# An antibody Fv against a surface-adhesin protein E-like domain

The binder covers a stretch of strands, neighbouring loops and part of a helix on its target, a surface-adhesin protein E-like domain-containing protein from Pseudomonadota. All structures and binding outcomes here are predictions from a modelled interface, not measurements.

Target: MNKHLLALLLALGCGPALADWVRISTSETSVFYIDSAIPPKVGSNVMVWILRDHSAPQVGAGGPFASSKDQIEIDCAGRRVRRIYSSDHPQAMGKGKMVHSEHGPMSWNLAGPNTIVKRIVDMACLQS

Starting Fv: VH: EVQLVESGGGLIQPGGSLRLSCVVSGFTVSDREMSWIRQAPGKGLEWVSVIQKDGSTYYADSVKGRFTISRDSSQNTLYLQMNSLRAEDTAVYYCARGKWVFFAWGQGTLVTVSS VL: DIQMTQSPSPLSASVGDRVTITCQASQDIRIFLNWYQQKPGKAPKLLIHDANKLAAGVPSRFSGSGSGTDFTFTISSLQPEDIATYYCQQDYSDSTTFGGGTKVEIK

The two are predicted to dock like this:
């Protein structure tokens, strides 16, 4: 399941161009948004898009960037997440031609108390 | 070290104008959302204005049309141009880094509007 | 505008006491509620953002909780340096508003 889902979603490239971004958290370095169009669960898991809008320009492997889009797999039963795909964009709110991307899956992270991960799980798993 | 230093406050008559300045260090003024918040003597906090990273601006209804927020990246300075001042504009004016959450604040500059 | 109502105001407590301040929003603001401390003659300082997240460098005796319309700020063991006025702030709407403040004094 996860391999076929991953392959399909990687074929979609750098994530949704016309997402309805809903703010879910703010840190000193970034504002976090979730795409409100949350797809149905596959088993106990759901895939969401997160946008990180960085407060100041960052420098990464592809050069400067101002925002990042993350595709996150959420295990609602286990209350944990992992990043499947990430892209960096030169403008705020995921705008501009992608300058770098990374393909996962990365390691699972548990939704600890008082964490952005918990907020993502709460939003996505409650909605589906 | 992040610092925000306001200046330009003073005593002014109703109908007058003042320009407040906020010199920032430790970050570039145009890389962050920047706000003005005010506090009348003995009263609580009131948001006044924000300038966003893309240069767009928003104002509280009480100051809309009279106040203008701006910035100058070459001087790393935030401004508040205040026109048509009224007695109710009397307050300490703070600059702050942020739009939604105000992560860093200056120490404020007092504006007194009195005959 | 969204009205923010704080209670109690004012508040007197002893060193070591657990202090609780409440903030009520006039409508559902989800988790978009922040807490600030303002010591006499000083600028406000962010303590808590997004209802329950401590800002960097803030002592663990400070905490926040709540969602929707009812929010709580707690000092687990009041210290002399905690003499201040505490403000809640909603940032759910584009026109952010603050509570009226709660002045905390040590008796």
């Amino acid at each position: 399941m996860n391999k076929h889902l991953l392959a399909l979603l990687l074929a979609l490239g750098c994530g949704p161009a016309l997402a309805d971004w809903v703010r879910i958290s703010t840190s000193e370095t970034s504002v976090f948004y979730i795409d409100s169009a949350i797809p149905p669960k596959v088993g106990s898991n759901v895939m969401v898009w997160i946008l990180r809008d960085h407060s100041a320009p960052q420098v990464g492997a592809g050069g400067p960037f101002a925002s990042s889009k993350d595709q996150i797999e959420i295990d609602c039963a286990g209350r944990r997440v992992r990043r499947i795909y990430s892209s960096d964009h030169p403008q705020a709110m995921g705008k501009g031609k992608m300058v770098h991307s990374e393909h996962g899956p990365m390691s699972w992270n548990l939704a600890g108390p008082n964490t952005i991960v918990k907020r993502i799980v709460d939003m996505a798993c409650l909605q589906s | 070290e992040v610092q925000l230093v306001e200046s330009g406050g003073g005593l002014i008559q109703p109908g007058g104008s003042l320009r407040l300045s906020c010199v920032v260090s430790g970050f570039t003024v145009s890389d962050r959302e920047m706000s003005w918040i005010r506090q009348a003597p003995g009263k609580g906090l009131e948001w006044v204005s924000v300038i966003q990273k893309d240069g767009s601006t928003y104002y509280a209804d009480s100051v809309k049309g009279r106040f203008t927020i701006s910035r100058d990246s070459s001087q790393n300075t935030l401004y508040l141009q205040m026109n048509s001042l009224r007695a109710e504009d009397t307050a300490v004016y703070y600059c702050a880094r942020g739009k939604w959450v105000f992560f860093a604040w200056g120490q404020g500059t007092l504006v007194t509007v009195s005959s | 505008d969204i009205q923010m109502t704080q209670s109690p105001s004012p508040l007197s407590a002893s060193v070591g006491d657990r202090v609780t301040i409440t903030c009520q929003a006039s409508q559902d603001i989800r988790i978009f509620l922040n807490w600030y401390q303002q010591k006499p003659g000083k600028a406000p300082k962010l303590l808590i953002h997004d209802a329950n997240k401590l800002a960097a460098g803030v002592p663990s005796r400070f905490s926040g909780s709540g969602s929707g319309t009812d929010f709580t700020f707690t000092i687990s063991s009041l210290q002399p340096e905690d003499i201040a006025t505490y403000y809640c702030q909603q940032d759910y709407s584009d026109s952010t508003t603050f509570g009226g403040g709660t002045k905390v004094e040590i008796k």

Binder residues are marked HC (heavy chain) or LC (light chain) and numbered sequentially along each chain; unmarked residues are the target's. Each round starts from, and is compared with, the working design, the best so far.

## The rim and the charged contacts

In round 1, HC aspartate 31 to serine with LC arginine 30 to asparagine is predicted to weaken binding. HC Asp31 rests against Pro57, while LC Arg30 grazes Val22 and Met123. The variant cannot be placed reliably, and these modest contacts do not explain the loss. Both substitutions are dropped.

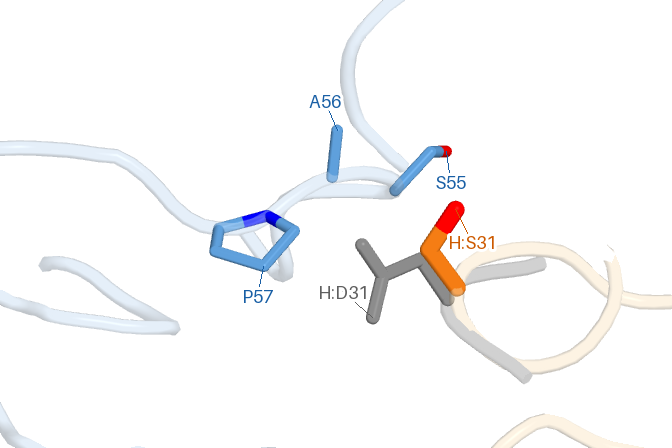
HC aspartate 31 to serine beside Ser55, Ala56 and Pro57, with the old side chain gray, the new one orange and the target blue. Only one of the repeated predictions is pictured each time, with dashes for its possible hydrogen bonds; only those that persist from model to model count as bonds in the text.

For round 2, calculations indicate that HC arginine 97 to tyrosine, LC histidine 49 to tyrosine, LC asparagine 52 to serine and LC aspartate 91 to tryptophan strongly disfavor complex formation. The new contacts are uncertain, but neutral aromatics cannot reproduce the salt bridges from HC Arg97 to Glu28 and LC Asp91 to Arg23. The starting design stays.

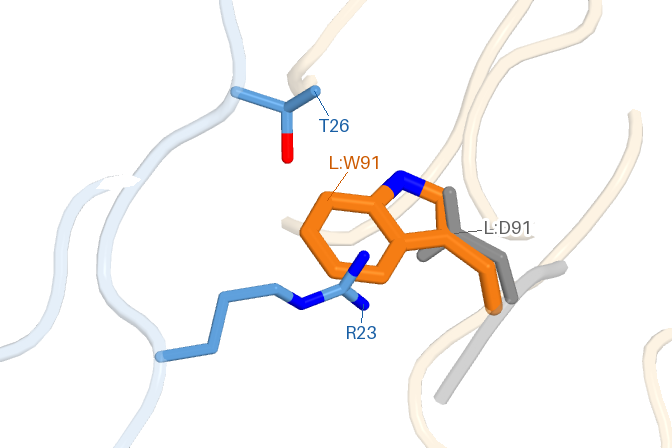
LC aspartate 91 to tryptophan near Arg23 and Thr26, overlaid on the earlier pose.

In round 3, HC arginine 97 to isoleucine, with LC aspartate 50, LC lysine 53 and LC tyrosine 92 each to glycine, leaves the predicted hold looser. This set, also discarded, removes the charge facing Glu28 and the side chains that hydrogen-bond to Ser25. Glycines may also make the loops too flexible.

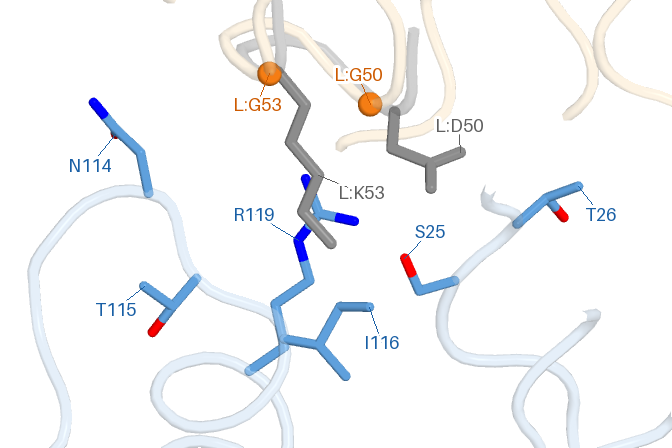
LC aspartate 50 and LC lysine 53 to glycine near Ser25, Thr26 and Arg119.

In round 4, HC aspartate 31 to asparagine with HC arginine 32 to lysine greatly weakens predicted binding. The original residues, which stay, lie against Pro57 and Ser55 respectively. Those contacts offer no clear reason why such conservative substitutions cost so much.

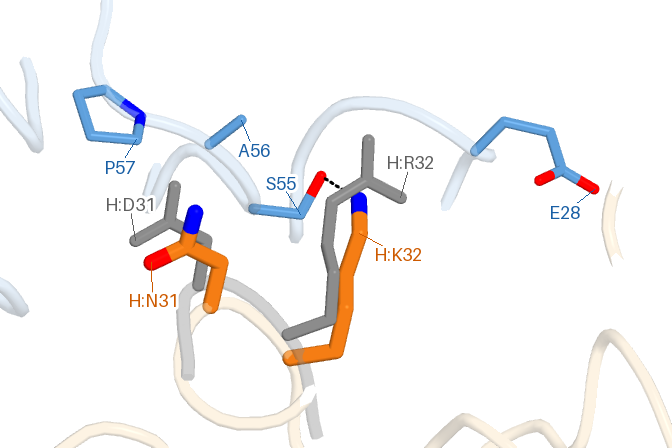
HC aspartate 31 to asparagine and HC arginine 32 to lysine near Ser55 and Pro57.

Round 5, HC lysine 53 to leucine with LC aspartate 91 to glutamine, is calculated to disfavor the complex heavily. HC Lys53 pairs with the target's Asp53 and hydrogen-bonds to the His54 backbone, while LC Asp91 pairs with Arg23. Neutralizing both plausibly explains the loss, and the charges are retained.

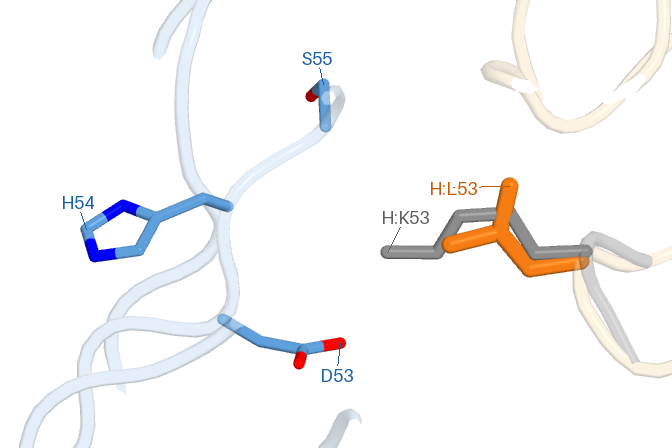
HC lysine 53 to leucine near the target's Asp53 and His54, overlaid on the earlier pose.

## Along the strand and adjoining loops

In round 6, HC aspartate 31 to glutamate, LC arginine 30 to isoleucine, LC phenylalanine 32 to leucine and LC aspartate 50 to glycine leave the modelled hold much looser. The rejected variant lacks the ring covering Arg23 and Ile24 and the carboxylate beside Ser25 and Thr26. Either loss could matter.

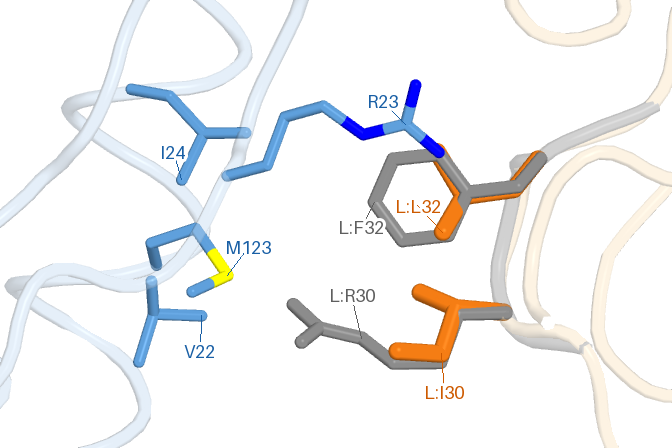
LC arginine 30 to isoleucine and LC phenylalanine 32 to leucine near Arg23 and Ile24, overlaid on the earlier pose.

In round 7, HC arginine 32 to phenylalanine with HC arginine 97 to histidine is expected to weaken binding sharply. The arginines meet Ser55 and Glu28 respectively, and both are kept. Histidine, shorter and mostly neutral, is probably a poor partner for Glu28.

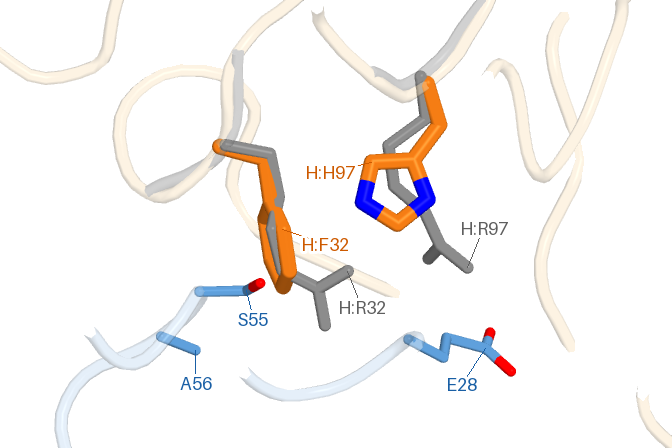
HC arginine 32 to phenylalanine and HC arginine 97 to histidine near Ser55 and Glu28, overlaid on the earlier pose.

For round 8, calculations indicate that HC aspartate 31 to asparagine with LC phenylalanine 32 to tyrosine strongly disfavors association. An added hydroxyl may fit badly against Arg23 and Ile24, but HC Asn31 also features in round 4, so the cause is unresolved. Neither is adopted.

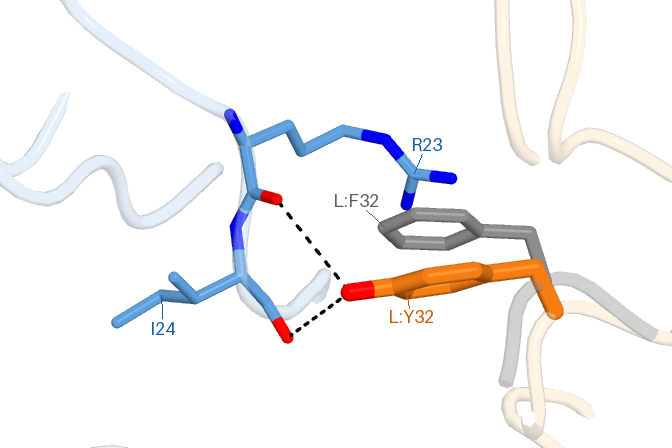
LC phenylalanine 32 to tyrosine beside Arg23 and Ile24.

## The helix flank and the central strands

In round 9, LC isoleucine 31 to glycine with LC lysine 53 to methionine leaves the predicted hold much tighter. LC Lys53 hydrogen-bonds to Ser25 but puts a positive charge near Arg119; methionine instead nestles against Thr115, Ile116 and Arg119. LC Gly31 gives up most of the isoleucine's contact with Arg119, while LC Asp50 settles against Arg119 and Ser25.

Elsewhere, LC Arg30 gains a hydrogen bond to the Arg23 backbone and HC Lys53 loses its salt bridge. Less repulsion and a closer fit at the helix probably explain the gain, though neither substitution is tested alone. Both enter the working design.

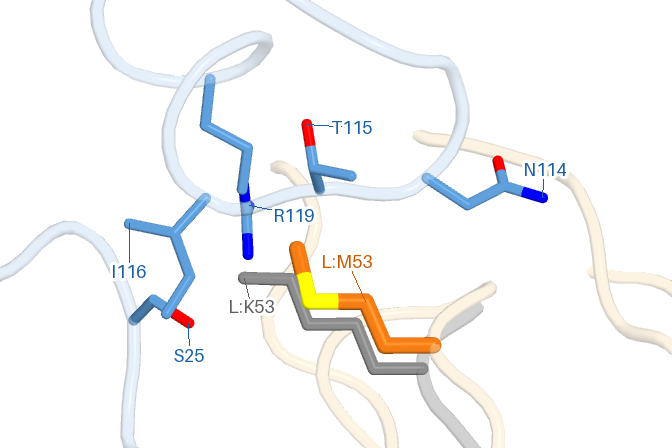
LC lysine 53 to methionine near Thr115, Ile116 and Arg119.

In round 10, HC arginine 97 to lysine, LC aspartate 50 to leucine, LC asparagine 52 to tyrosine and LC aspartate 91 to asparagine greatly weaken computed binding. In the working design, which stands, LC Asp50 now forms a salt bridge with Arg119 and LC Asn52 hydrogen-bonds to Asn114. Depriving Arg119 and Arg23 of their acidic partners is a likely cost.

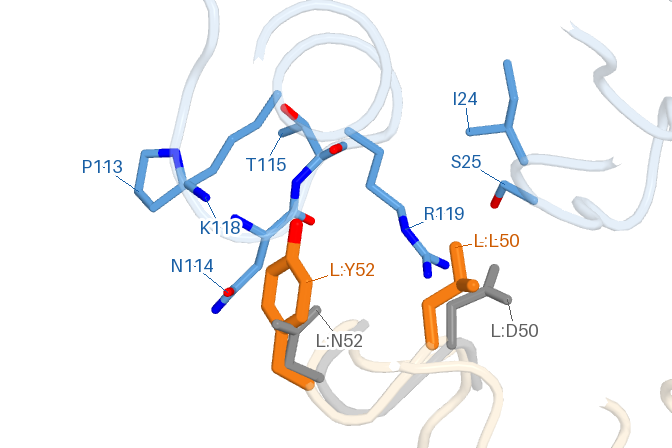
LC aspartate 50 to leucine and LC asparagine 52 to tyrosine near Ser25, Asn114 and Arg119, overlaid on the earlier pose.

Round 11, HC tryptophan 100 to leucine with HC phenylalanine 103 to aspartate, is calculated to disfavor the complex strongly. HC Trp100 covers Arg23 and Val31, and HC Phe103 lies along Thr26, Ser27 and Glu28. Smaller side chains probably lose packing, and aspartate may repel Glu28. Both aromatics stay.

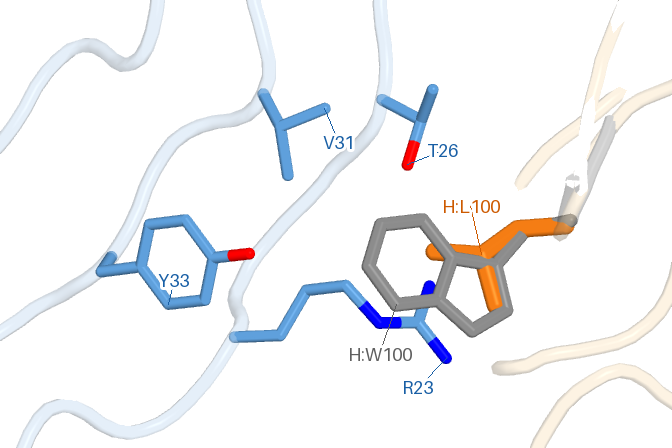
HC tryptophan 100 to leucine near Arg23 and Val31, overlaid on the earlier pose.

In round 12, LC aspartate 50 to valine with LC methionine 53 to aspartate leaves the expected hold far looser. Valine's side chain cannot bond to Ser25 or pair with Arg119, and aspartate seems ill suited to nonpolar Ile116. The pair is set aside.

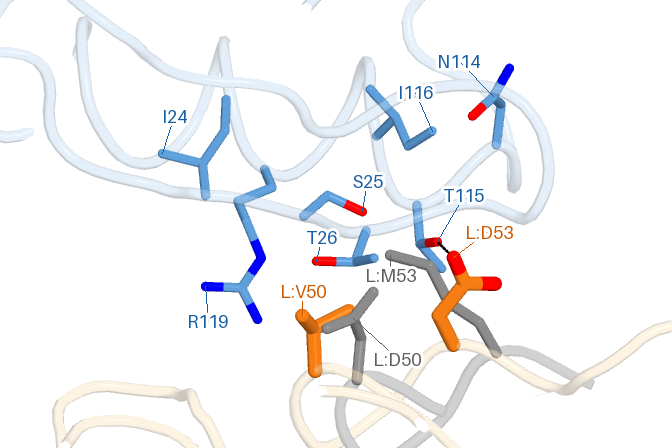
LC aspartate 50 to valine and LC methionine 53 to aspartate near Ser25, Ile116 and Arg119.

In round 13, LC aspartate 50 to alanine with LC tyrosine 92 to methionine is predicted to weaken binding severely. LC Tyr92 only brushes Arg23, so losing the LC Asp50 network with Ser25, Thr26 and Arg119 is the likelier, though unproven, cause. Neither substitution is kept.

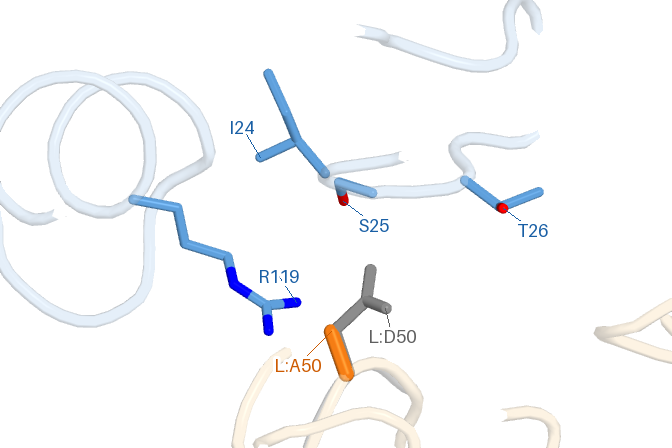
LC aspartate 50 to alanine near Ser25, Thr26 and Arg119, overlaid on the earlier pose.

## The first HC loop and the wider interface

For round 14, calculations indicate that HC threonine 28 to isoleucine, HC arginine 32 to tyrosine, HC tryptophan 100 to arginine and LC methionine 53 to isoleucine are together about neutral toward complex formation. HC position 28 makes no lasting contact either way. HC Tyr32 lies against Ser55 and Ala56 without the arginine's hydrogen bond to the Ser55 backbone, which HC Lys53 now makes.

HC Arg100 still meets Arg23, despite their like charges, but loses Val31. LC Ile53 touches Asn114 and Ile116, and LC Asp50 loses its bridge to Arg119. Gains and losses may cancel, and the working design is unchanged.

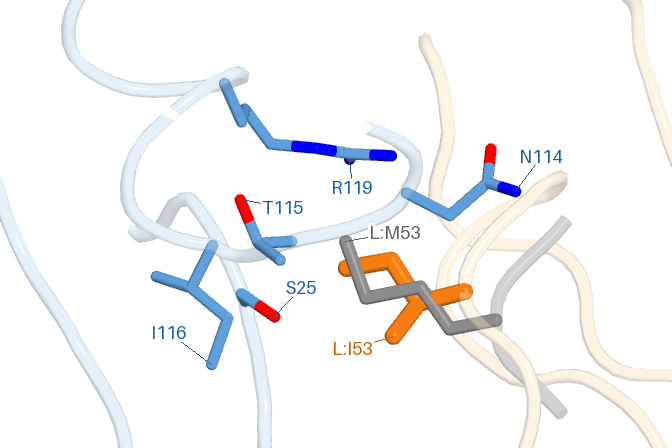
LC methionine 53 to isoleucine near Asn114, Ile116 and Arg119.

In round 15, HC aspartate 31 to phenylalanine, HC arginine 32 to asparagine, HC glutamate 33 to histidine and LC serine 95 to proline leave the predicted hold tighter. HC Phe31 keeps the contact with Pro57, whose nonpolar ring may suit an aromatic better than an acid. HC Asn32 only skims Ser55, losing the hydrogen bond, and the other two positions have no consistent target contact before or after.

HC Lys53 regains its salt bridge with Asp53, perhaps helped by the removal of nearby acids, while LC Arg30 loses its bond to Arg23. No single substitution can be credited, and all four are carried forward.

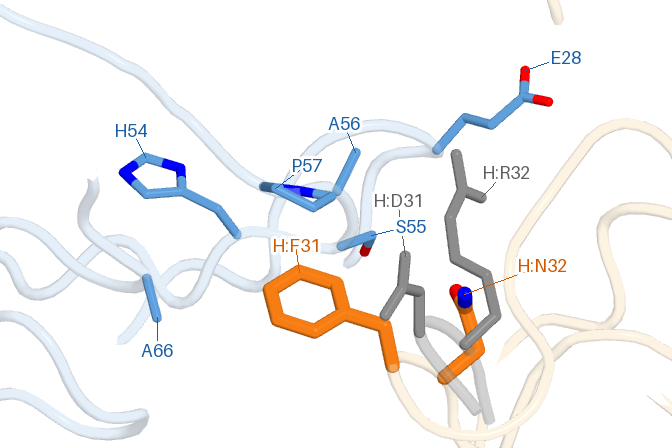
HC aspartate 31 to phenylalanine and HC arginine 32 to asparagine near Ser55 and Pro57.

In round 16, HC arginine 97 to lysine, LC phenylalanine 32 to tyrosine, LC aspartate 50 to isoleucine and LC aspartate 91 to tyrosine greatly weaken modelled binding. Lysine preserves the charge facing Glu28, but the acids serving Ser25 and Arg23 are gone, which probably contributes. The variant has no dependable placement and is dropped.

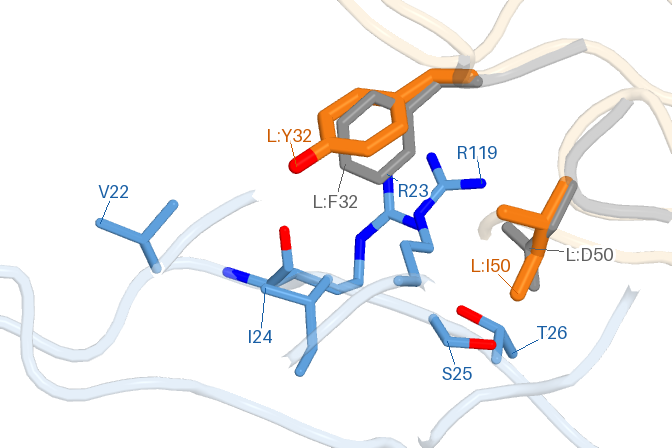
LC aspartate 50 to isoleucine and LC phenylalanine 32 to tyrosine near Arg23, Ser25 and Arg119, overlaid on the earlier pose.

In round 17, HC lysine 53 to asparagine, HC phenylalanine 103 to tyrosine, LC methionine 53 to isoleucine and LC tyrosine 92 to glutamate are calculated to disfavor the complex strongly. Asparagine cannot keep the salt bridge to Asp53, and the new hydroxyl may crowd the stretch from Thr26 to Glu28. LC Ile53, tolerated within round 14's set, is a less obvious suspect. None is adopted.

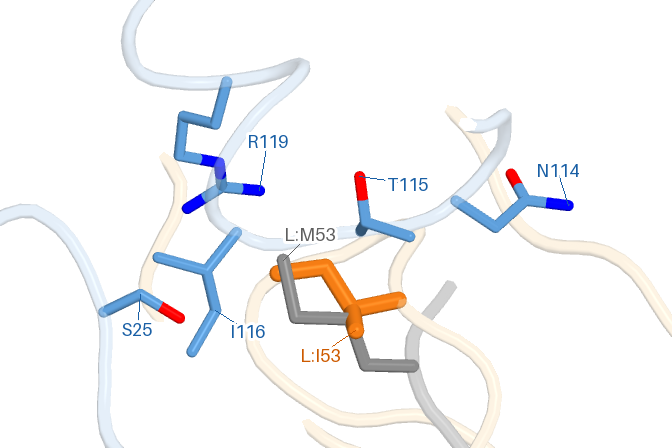
LC methionine 53 to isoleucine near Thr115, Ile116 and Arg119.

## The whole interface

The best design combines the substitutions of rounds 9 and 15. It is predicted to bind far better than the starting Fv, with moderate confidence in its modelled interface.

Final Fv: VH: EVQLVESGGGLIQPGGSLRLSCVVSGFTVSFNHMSWIRQAPGKGLEWVSVIQKDGSTYYADSVKGRFTISRDSSQNTLYLQMNSLRAEDTAVYYCARGKWVFFAWGQGTLVTVSS VL: DIQMTQSPSPLSASVGDRVTITCQASQDIRGFLNWYQQKPGKAPKLLIHDANMLAAGVPSRFSGSGSGTDFTFTISSLQPEDIATYYCQQDYSDPTTFGGGTKVEIK

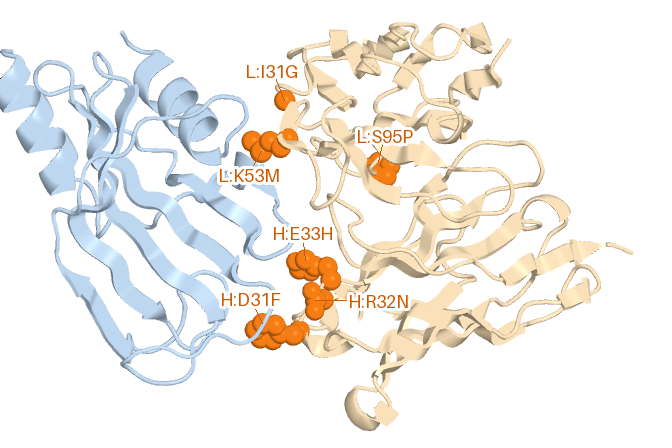
The final complex, with the target pale blue, the binder pale orange and side chains that differ from the start as orange spheres.

The predictions favor a binder that answers the target's charges: arginine at HC 97 for Glu28, lysine at HC 53 for Asp53 and aspartate at LC 91 for Arg23. They also favor aspartate at LC 50, bonding to Ser25 and, alongside LC His49, to the Thr26 backbone. Packing comes from HC Trp100, HC Val101, HC Phe103 and LC Phe32 over the strands and adjoining loop, with HC Phe31 on Pro57. At the helix, the favored pairing is glycine at LC 31 with an uncharged, hydrophobic side chain such as methionine at LC 53.

The same predictions argue against a charge at LC 53, replacing LC Asp50, neutralizing the salt bridges, or assuming that conservative substitutions are harmless. Because every round changes several residues, these preferences are inferences from combinations.